Researcher: The target is lysine N-acyltransferase MbtK from Pseudonocardia: MTVGRTGPALGLRPPLPRSTGAWTFRTAQPVTPDLDLVHAWMNDPDVARFWDQAWSREAWREELSAQLADGPAHPCIVERGGLPFAYLELYWSAQHAIAAHYPARDGDVGVHIALGDPAARGAGRGSALLRDTARGVCAVTPGCTRVFAEPDAGNRAARGAFGRAGFHELGEIELAHKRAALVVHTTDPAEVAALRREVVTHPR

The starting nanobody is: QVQLVESGGGLVQPGRSLRLSCAASGYTIKHKDMAWYRQAPGKQRELVASISKTYYLKYADSVKGRFTISRDNGKNTVYLQMNSLKPEDTAVYYCNVLGEDYWGQGTQVTVSS

Predicted complex (target, then binder):
């Protein structure tokens, strides 16, 4: 018998990585200042182009409150050197629509990232954050060996950043709102070939 | 005026599958959290599954692993794939925006030998 519950049943949402190196990870709160940061960043046209979540401040308050109440996502502000840098959502992949596109396991974690500073989007810091997030998630999450993401298939910059961060492309998939490149960071790279064979572009 | 129309119910044997659809008209679902509920005779309506506007999924424990909720925003439609059906799944199924308290006719699902 384990000391606690295993896999996703241990909590409503993935735990945050421990702060490491330049990065501080903290839960995004549905009040100032975090609410205002998320609202402003998600309404930046370059972010909104792919996230499609340029909602009002009140809609973001409701969304953050709902995620904190119930999961399966963990909204997070990432700071670099004590300054707000990015918004992350870490989530149980088995409780996201991508689970229909590959053999999802409890304990698989997905990541969505929005870089807050436009200048940071071209500086290589996004790749460093993605790499450190993937490593940190696997270090703190019982049973997690795999971290997934699904950048828009047309977002060459994001796909490049994931590649530089050590994520492997598994194939393109059709989601309800976009065609995406499904990517994985895994502690067992030998499984990448098997995962590529199992990716389903159009599941039922 | 009909806003959300559930369909796909029927009478099936235990162990079989059904796929429910919820087509919205005059009402867009793209930015709404959507849900399926069910109500068996003499019981309170219960949440079965939800899919957020950002595609996160939740399921009642009684259906987890057997039911799959999905959405197609282009068709303004929400689906519930119900596999391995049991007599206990017999109910009228309703779709709605999560947390809203207005209801259509629903679609009857009856699982019986």
């Amino acid at each position: 018998m384990t000391v606690g519950r295993t896999g996703p049943a241990l909590g409503l949402r993935p735990p945050l990585p421990r702060s490491t190196g330049a990065w501080t990870f903290r839960t995004a709160q549905p009040v100032t200042p975090d609410l205002d940061l998320v609202h402003a960043w998600m309404n930046d046209p370059d972010v909104a182009r792919f996230w499609d979540q340029a909602w009002s401040r009140e809609a973001w308050r409701e969304e953050l409150s709902a995620q904190l109440a119930d999961g399966p996502a963990h909204p997070c502000i990432v700071e670099r050197g004590g300054l707000p840098f990015a918004y992350l959502e870490l989530y149980w992949s088995a409780q996201h629509a991508i689970a229909a596109h590959y053999p999802a396991r409890d304990g698989d974690v997905g990541v969505h990232i929005a870089l807050g500073d436009p200048a940071a989007r071209g500086a290589g810091r996004g790749s460093a954050l993605l790499r450190d997030t993937a490593r940190g998630v696997c270090a703190v999450t019982p049973g997690c060996t795999r971290v997934f993401a699904e950048p828009d298939a047309g977002n060459r910059a994001a796909r490049g950043a994931f590649g530089r961060a050590g994520f492997h492309e598994l194939g393109e998939i059709e989601l309800a709102h976009k065609r995406a490149a499904l990517v994985v960071h895994t502690t067992d790279p030998a499984e990448v070939a098997a995962l590529r064979r199992e990716v389903v572009t159009h599941p039922r | 005026q009909v806003q959300l129309v559930e369909s796909g119910g029927g009478l099936v044997q235990p162990g079989r599958s059904l796929r429910l659809s919820c087509a919205a008209s005059g009402y867009t679902i793209k930015h709404k959290d959507m849900a399926w509920y069910r109500q068996a005779p003499g019981k309170q309506r219960e949440l079965v599954a939800s899919i957020s506007k950002t595609y996160y999924l939740k399921y009642a424990d009684s259906v987890k692993g057997r039911f799959t909720i999905s959405r197609d925003n282009g068709k303004n439609t929400v689906y519930l794939q119900m596999n391995s059906l049991k007599p206990e799944d017999t109910a009228v199924y309703y779709c709605n925006v999560l947390g809203e308290d207005y209801w259509g006719q629903g679609t009857q699902v009856t699982v019986s030998s």

Modeller: All structures and binding effects here are computed, and only experiments could confirm them.

Researcher: Numbering each chain sequentially, would the binder substitutions tyrosine 56 to phenylalanine and leucine 57 to valine, in CDR2, be a gain or a loss?

Modeller: A predicted gain, so this becomes the parent sequence. Phe56 still packs against the target's Pro72, Ala73, Tyr91 and His96, without the hydroxyl that bonded to Glu89 and His112. Val57 keeps the backbone pairing with target Gln95 but loses His96. The binder's framework gains contacts with target Ala176 and Arg204, while its Lys58 loses a salt bridge to Asp70. Neither substitution can be credited alone.

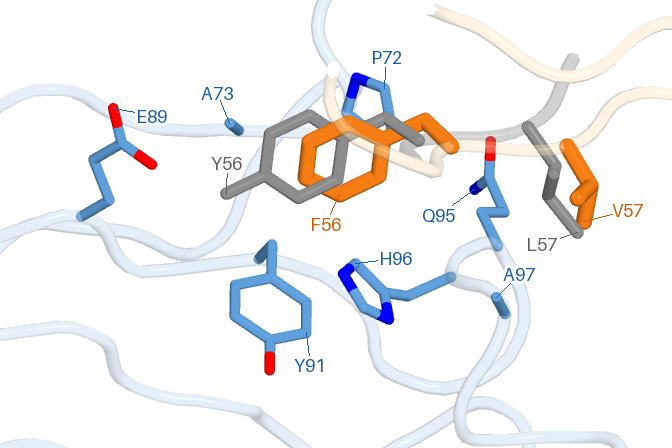
Tyrosine 56 to phenylalanine and leucine 57 to valine, old side chains gray and new orange, with target Tyr91, Gln95 and His96 in blue. The close-ups each come from a single predicted structure, whose polar contacts are dashed; the text goes by what most predictions agree on, which may be fewer bonds.

Researcher: Is the binder improved by lysine 30 to histidine, threonine 54 to asparagine and phenylalanine 56 to leucine?

Modeller: It appears not; predicted binding is far worse, with no reliable placement on the target. The substitutions put at risk Lys30's salt bridge from CDR1 to target Asp52, Thr54's packing on target Trp55 and Phe56's aromatic contacts.

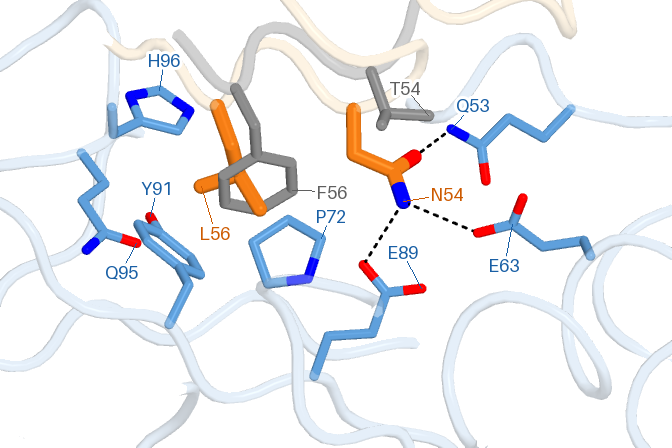
Phenylalanine 56 to leucine and threonine 54 to asparagine, near target Glu63, Pro72 and Tyr91.

Researcher: Do histidine 31 to glycine, tyrosine 55 to leucine and aspartate 101 to asparagine make a better or a worse binder?

Modeller: A better one, by prediction, and the new parent sequence. Leu55 keeps the backbone hydrogen bond to target Ala97 and the packing on His96 and Ala176, trading His177 for Leu175, a plausible hydrophobic match. The binder's His31 only grazed target Trp55, and neither Gly31 nor Asn101 makes lasting contact. Its Asn73 loses a backbone bond to target Ala176.

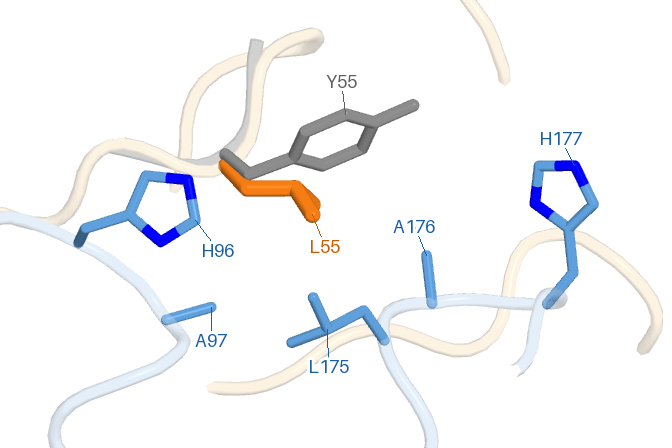
Tyrosine 55 to leucine, beside target His96, Leu175 and Ala176.

Researcher: Would leucine 55 to phenylalanine with phenylalanine 56 to tryptophan hurt the binder's grip?

Modeller: Yes, predicted binding weakens greatly. Phe55 touches target His177 instead of Leu175, and Trp56 meets the same residues as Phe56. The larger side chains may fit poorly, though the contacts alone don't explain so large a drop.

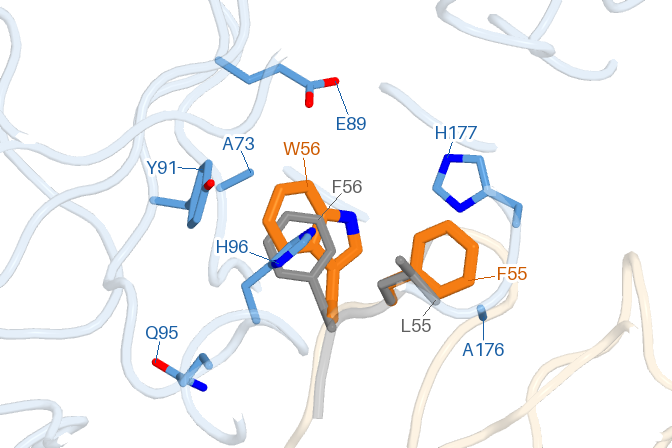
Leucine 55 to phenylalanine and phenylalanine 56 to tryptophan, near target Tyr91, His96 and His177.

Researcher: Would threonine 28 to serine, valine 57 to leucine and leucine 98 to proline be a gain or a loss?

Modeller: A predicted loss. Binder positions 28 and 98 have no stable target contact before or after. Leu57 pairs with target Gln95 and packs on it and His96, as Val57 does in this parent sequence. The binder even adds contacts from Thr54 to His96 and Leu55 to Ala97, so the cause is unclear.

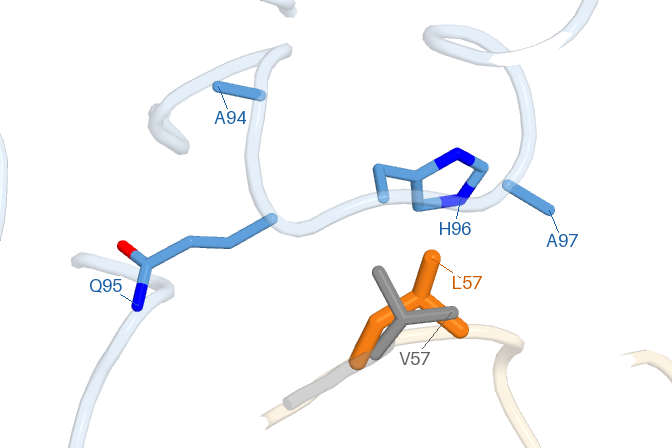
Valine 57 to leucine, beside target Gln95 and His96.

Researcher: Is the binder improved by lysine 30 to histidine, phenylalanine 56 to tyrosine and valine 57 to threonine?

Modeller: It appears not; modelled binding worsens. His30 offers target Asp52 a hydrogen bond in place of a salt bridge. The more polar Thr57 keeps its backbone pairing but stops packing on target Gln95 and His96. Tyr56's restored bond to target Glu89 and Asn73's to Ala176 apparently don't compensate.

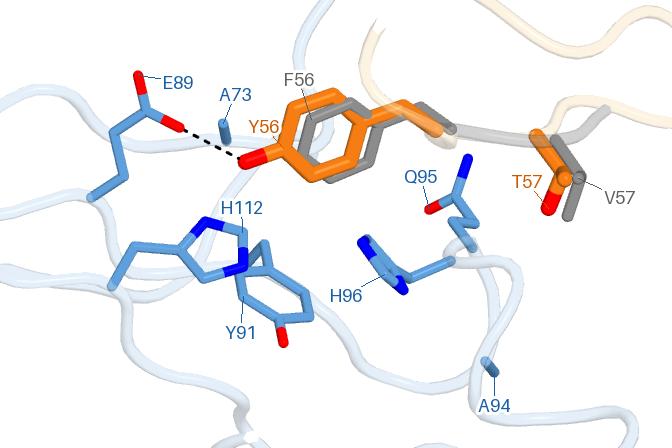
Phenylalanine 56 to tyrosine and valine 57 to threonine, near target Glu89, Tyr91 and Gln95.

Researcher: Do leucine 55 to proline, phenylalanine 56 to tyrosine and valine 57 to threonine give a better or a worse binder?

Modeller: A much worse one in the predictions, with no convincing bound arrangement. The previous round held its position with Tyr56 and Thr57, so proline is the suspect. It restricts the backbone and lacks an amide hydrogen, which could disrupt the pairing with target Ala97.

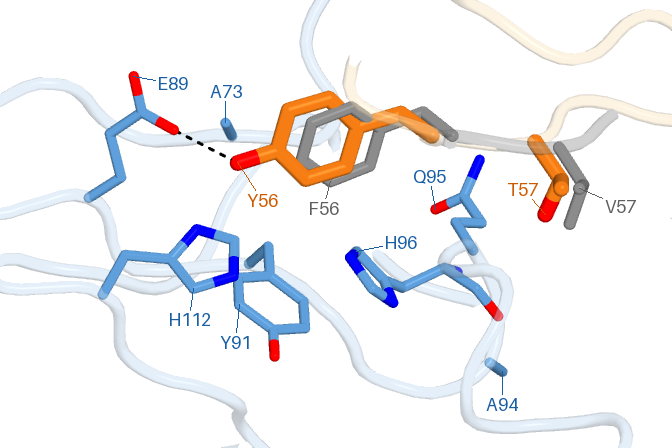
Phenylalanine 56 to tyrosine and valine 57 to threonine, with target Tyr91, Gln95 and His96.

Researcher: Would lysine 30 to asparagine, leucine 55 to tyrosine and phenylalanine 56 to methionine hurt its grip?

Modeller: No, predicted binding holds about steady, and the parent sequence stays. Asn30 replaces the salt bridge with hydrogen bonds to the target's Asp52 backbone and Trp55. Tyr55 trades target Leu175 and Ala176 for His177, while flexible Met56 keeps Pro72, Tyr91 and His96 but loses Ala73. New packing on target Glu63 and Ala176 from elsewhere in the binder may offset the losses.

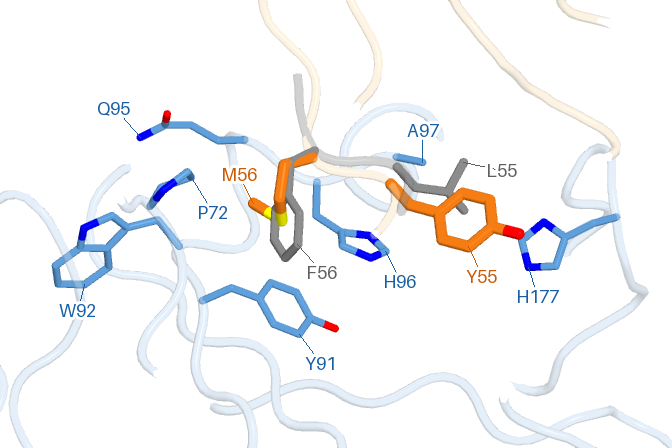
Leucine 55 to tyrosine and phenylalanine 56 to methionine, near target Pro72, Tyr91 and His177.

Researcher: Would lysine 53 to tyrosine with phenylalanine 56 to leucine be a gain or a loss?

Modeller: A large predicted loss, leaving the binding position uncertain. The binder's Lys53 lies against target Trp55 and forms a salt bridge with Glu63, which uncharged tyrosine cannot do. Leu56 may also contribute.

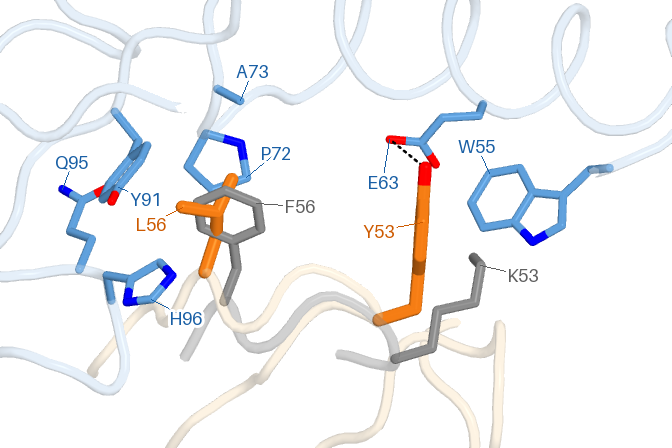
Lysine 53 to tyrosine and phenylalanine 56 to leucine, near target Trp55, Glu63 and Tyr91.

Researcher: Is the binder improved by lysine 53 to valine, leucine 55 to phenylalanine and phenylalanine 56 to tyrosine?

Modeller: It appears not; computed binding falls steeply. Val53 still touches target Trp55 but has no charge for Glu63. Phe55 again trades target Leu175 for His177, and Tyr56 bonds to Glu89. The missing salt bridge is a plausible cause, though not an isolated one.

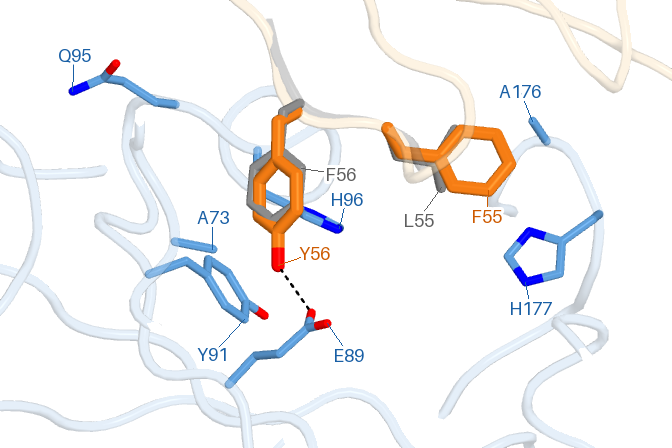
Leucine 55 to phenylalanine and phenylalanine 56 to tyrosine, near target Glu89, His96 and His177.

Researcher: Do lysine 53 to glycine, phenylalanine 56 to serine and valine 57 to leucine make it better or worse?

Modeller: Far worse, as modelled, and no dependable complex emerges. Glycine removes the side chain that reached target Trp55 and Glu63, and serine is probably too small and polar to replace a ring against Pro72 and Tyr91.

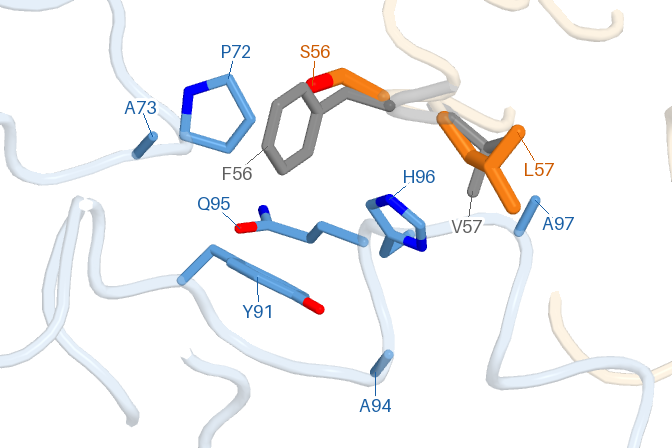
Phenylalanine 56 to serine and valine 57 to leucine, overlaid on the parent sequence's pose near target Pro72, Tyr91 and Gln95.

Researcher: Would leucine 55 to tyrosine with phenylalanine 56 to tryptophan hurt its grip?

Modeller: Yes, predicted binding drops sharply. Tyr55 loses target Leu175 but hydrogen-bonds to His177, and Trp56 keeps Phe56's partners. Tyr55 was tolerated alongside Met56 and Asn30, whereas both Trp56 variants fare badly, suggesting tryptophan is too bulky here.

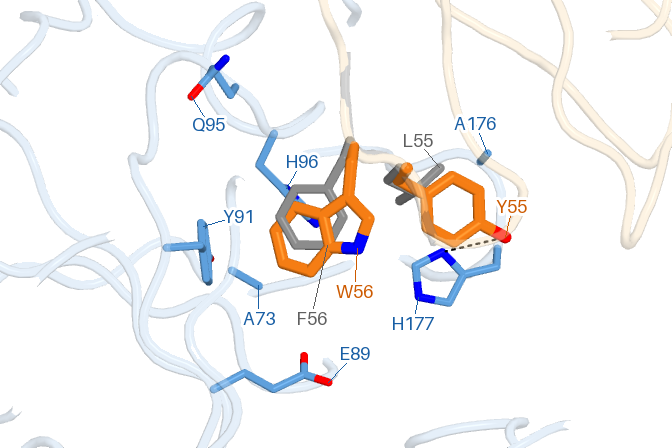
Leucine 55 to tyrosine and phenylalanine 56 to tryptophan, near target Tyr91, His96 and His177.

Researcher: Would glycine 31 to asparagine with valine 57 to leucine be a gain or a loss?

Modeller: A predicted loss, although Asn31 adds a hydrogen bond to target Trp55 and Leu57 keeps valine's contacts with Gln95 and His96. The extra contacts from binder Thr54 and Leu55 also return. Leu57 recurs in weaker variants, hinting that compact, beta-branched valine better supports the backbone pairing.

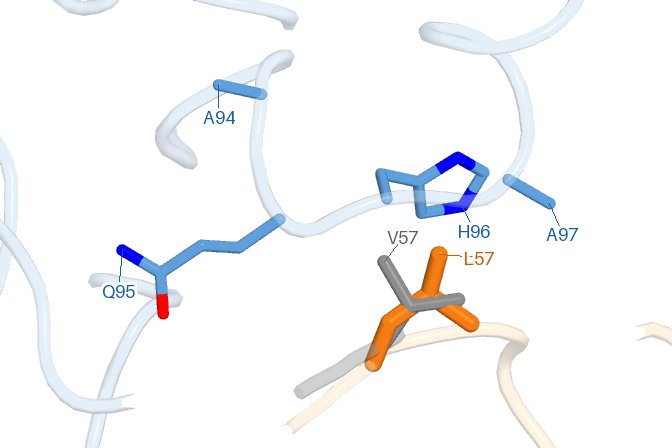
Valine 57 to leucine, with target Gln95, His96 and Ala97.

Researcher: Is the binder improved by threonine 54 to tyrosine, leucine 55 to phenylalanine and phenylalanine 56 to leucine?

Modeller: It appears not; the prediction is far worse and gives no trustworthy docking position. Tyrosine may crowd target Trp55 where small Thr54 rested, but Phe55 and Leu56 have each appeared in other poor variants.

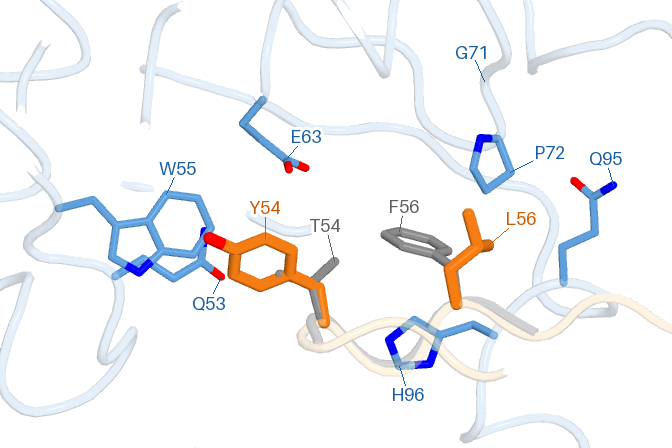
Threonine 54 to tyrosine and phenylalanine 56 to leucine, overlaid on the parent sequence's pose near target Trp55, Pro72 and His96.

Researcher: Do lysine 53 to threonine, phenylalanine 56 to leucine and valine 57 to threonine give a better or a worse binder?

Modeller: A much worse predicted binder, without a settled placement. Thr53 cannot form the salt bridge to target Glu63, and Thr57 previously lost its packing. Every Leu56 variant has been hard to place, so branched leucine may substitute poorly for the flat ring.

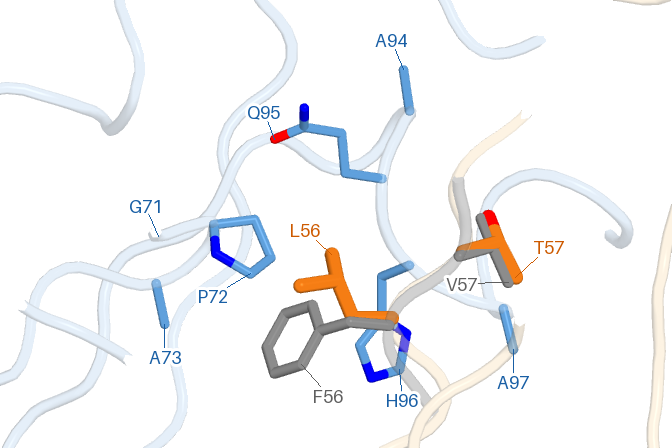
Phenylalanine 56 to leucine and valine 57 to threonine, overlaid on the parent sequence's pose near target Pro72, Gln95 and His96.

Researcher: Would lysine 30 to glutamine, threonine 54 to proline and leucine 55 to threonine hurt its grip?

Modeller: Yes, severely in the predictions, which leave its position unresolved. Gln30 lacks the charge for target Asp52, Pro54 may distort the loop beside target Trp55, and Thr55 offers less hydrophobic surface to Leu175. Their separate effects are unknown.

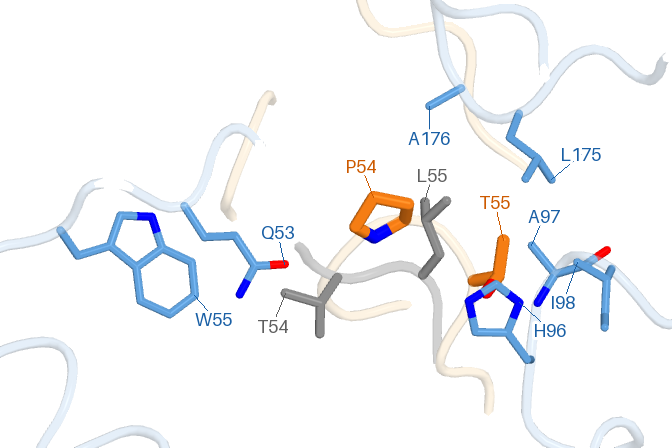
Threonine 54 to proline and leucine 55 to threonine, overlaid on the parent sequence's pose near target Trp55, His96 and Leu175.

Researcher: Would serine 52 to threonine, leucine 98 to proline and glutamate 100 to aspartate be a gain or a loss?

Modeller: A predicted gain, and it is carried forward. Binder position 52 in CDR2 and positions 98 and 100 in CDR3 make no sustained target contact before or after. An effect on loop shape is possible, but the contacts don't explain the gain.

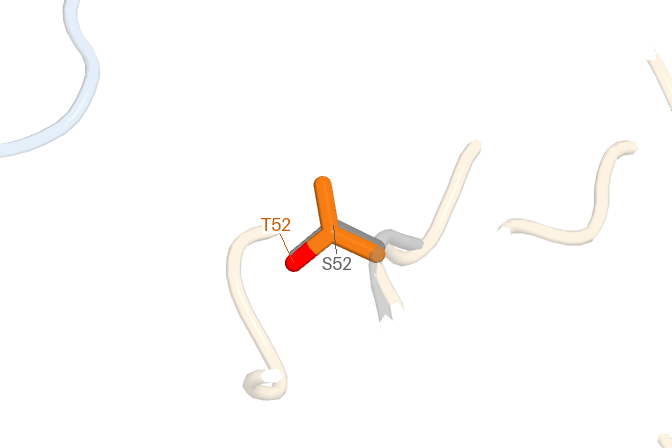
Serine 52 to threonine, with no target residue close enough to draw.

Researcher: Which design is best overall?

Modeller: That last one, predicted to bind far better than the start, with a confidently modelled interface: QVQLVESGGGLVQPGRSLRLSCAASGYTIKGKDMAWYRQAPGKQRELVASITKTLFVKYADSVKGRFTISRDNGKNTVYLQMNSLKPEDTAVYYCNVPGDNYWGQGTQVTVSS

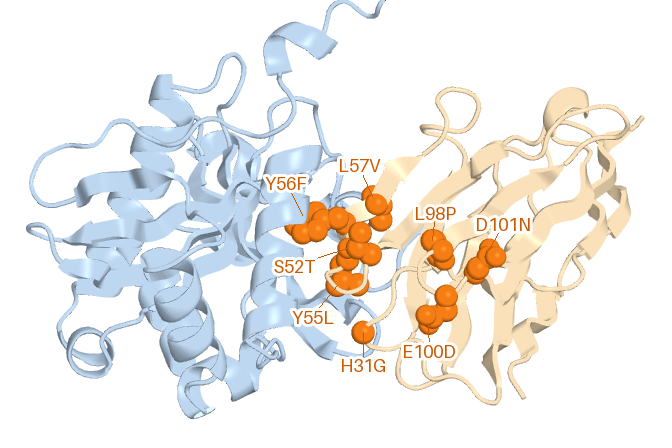
The final complex, target pale blue and binder pale orange, with side chains that differ from the start as orange spheres.

Researcher: What does this target want from a binder?

Modeller: The predictions favor an interface carried by CDR2. Lys53 supplies a long, positive side chain for target Trp55 and Glu63, and small Thr54 also rests on Trp55. Leu55 gives hydrophobic packing on target His96, Leu175 and Ala176, Phe56 sets a ring against Pro72, Ala73, Tyr91 and His96, and compact Val57 packs on Gln95 and His96. Binder positions 55 and 57 also pair their backbones with target Ala97 and Gln95.

Around that loop, Lys30 meets target Asp52, and framework Ser70, Arg71, Asn73 and Gln81 reach target Ala176, His177, Pro203 and Arg204. Asn30, Tyr55 and Met56 are tolerated together.

The predictions disfavor replacing Lys53 or Thr54, proline or phenylalanine at 55, tryptophan, leucine or serine at 56, and leucine or threonine at 57, though all were tried only in combinations. Extra hydrogen bonds are no guarantee of better predicted binding.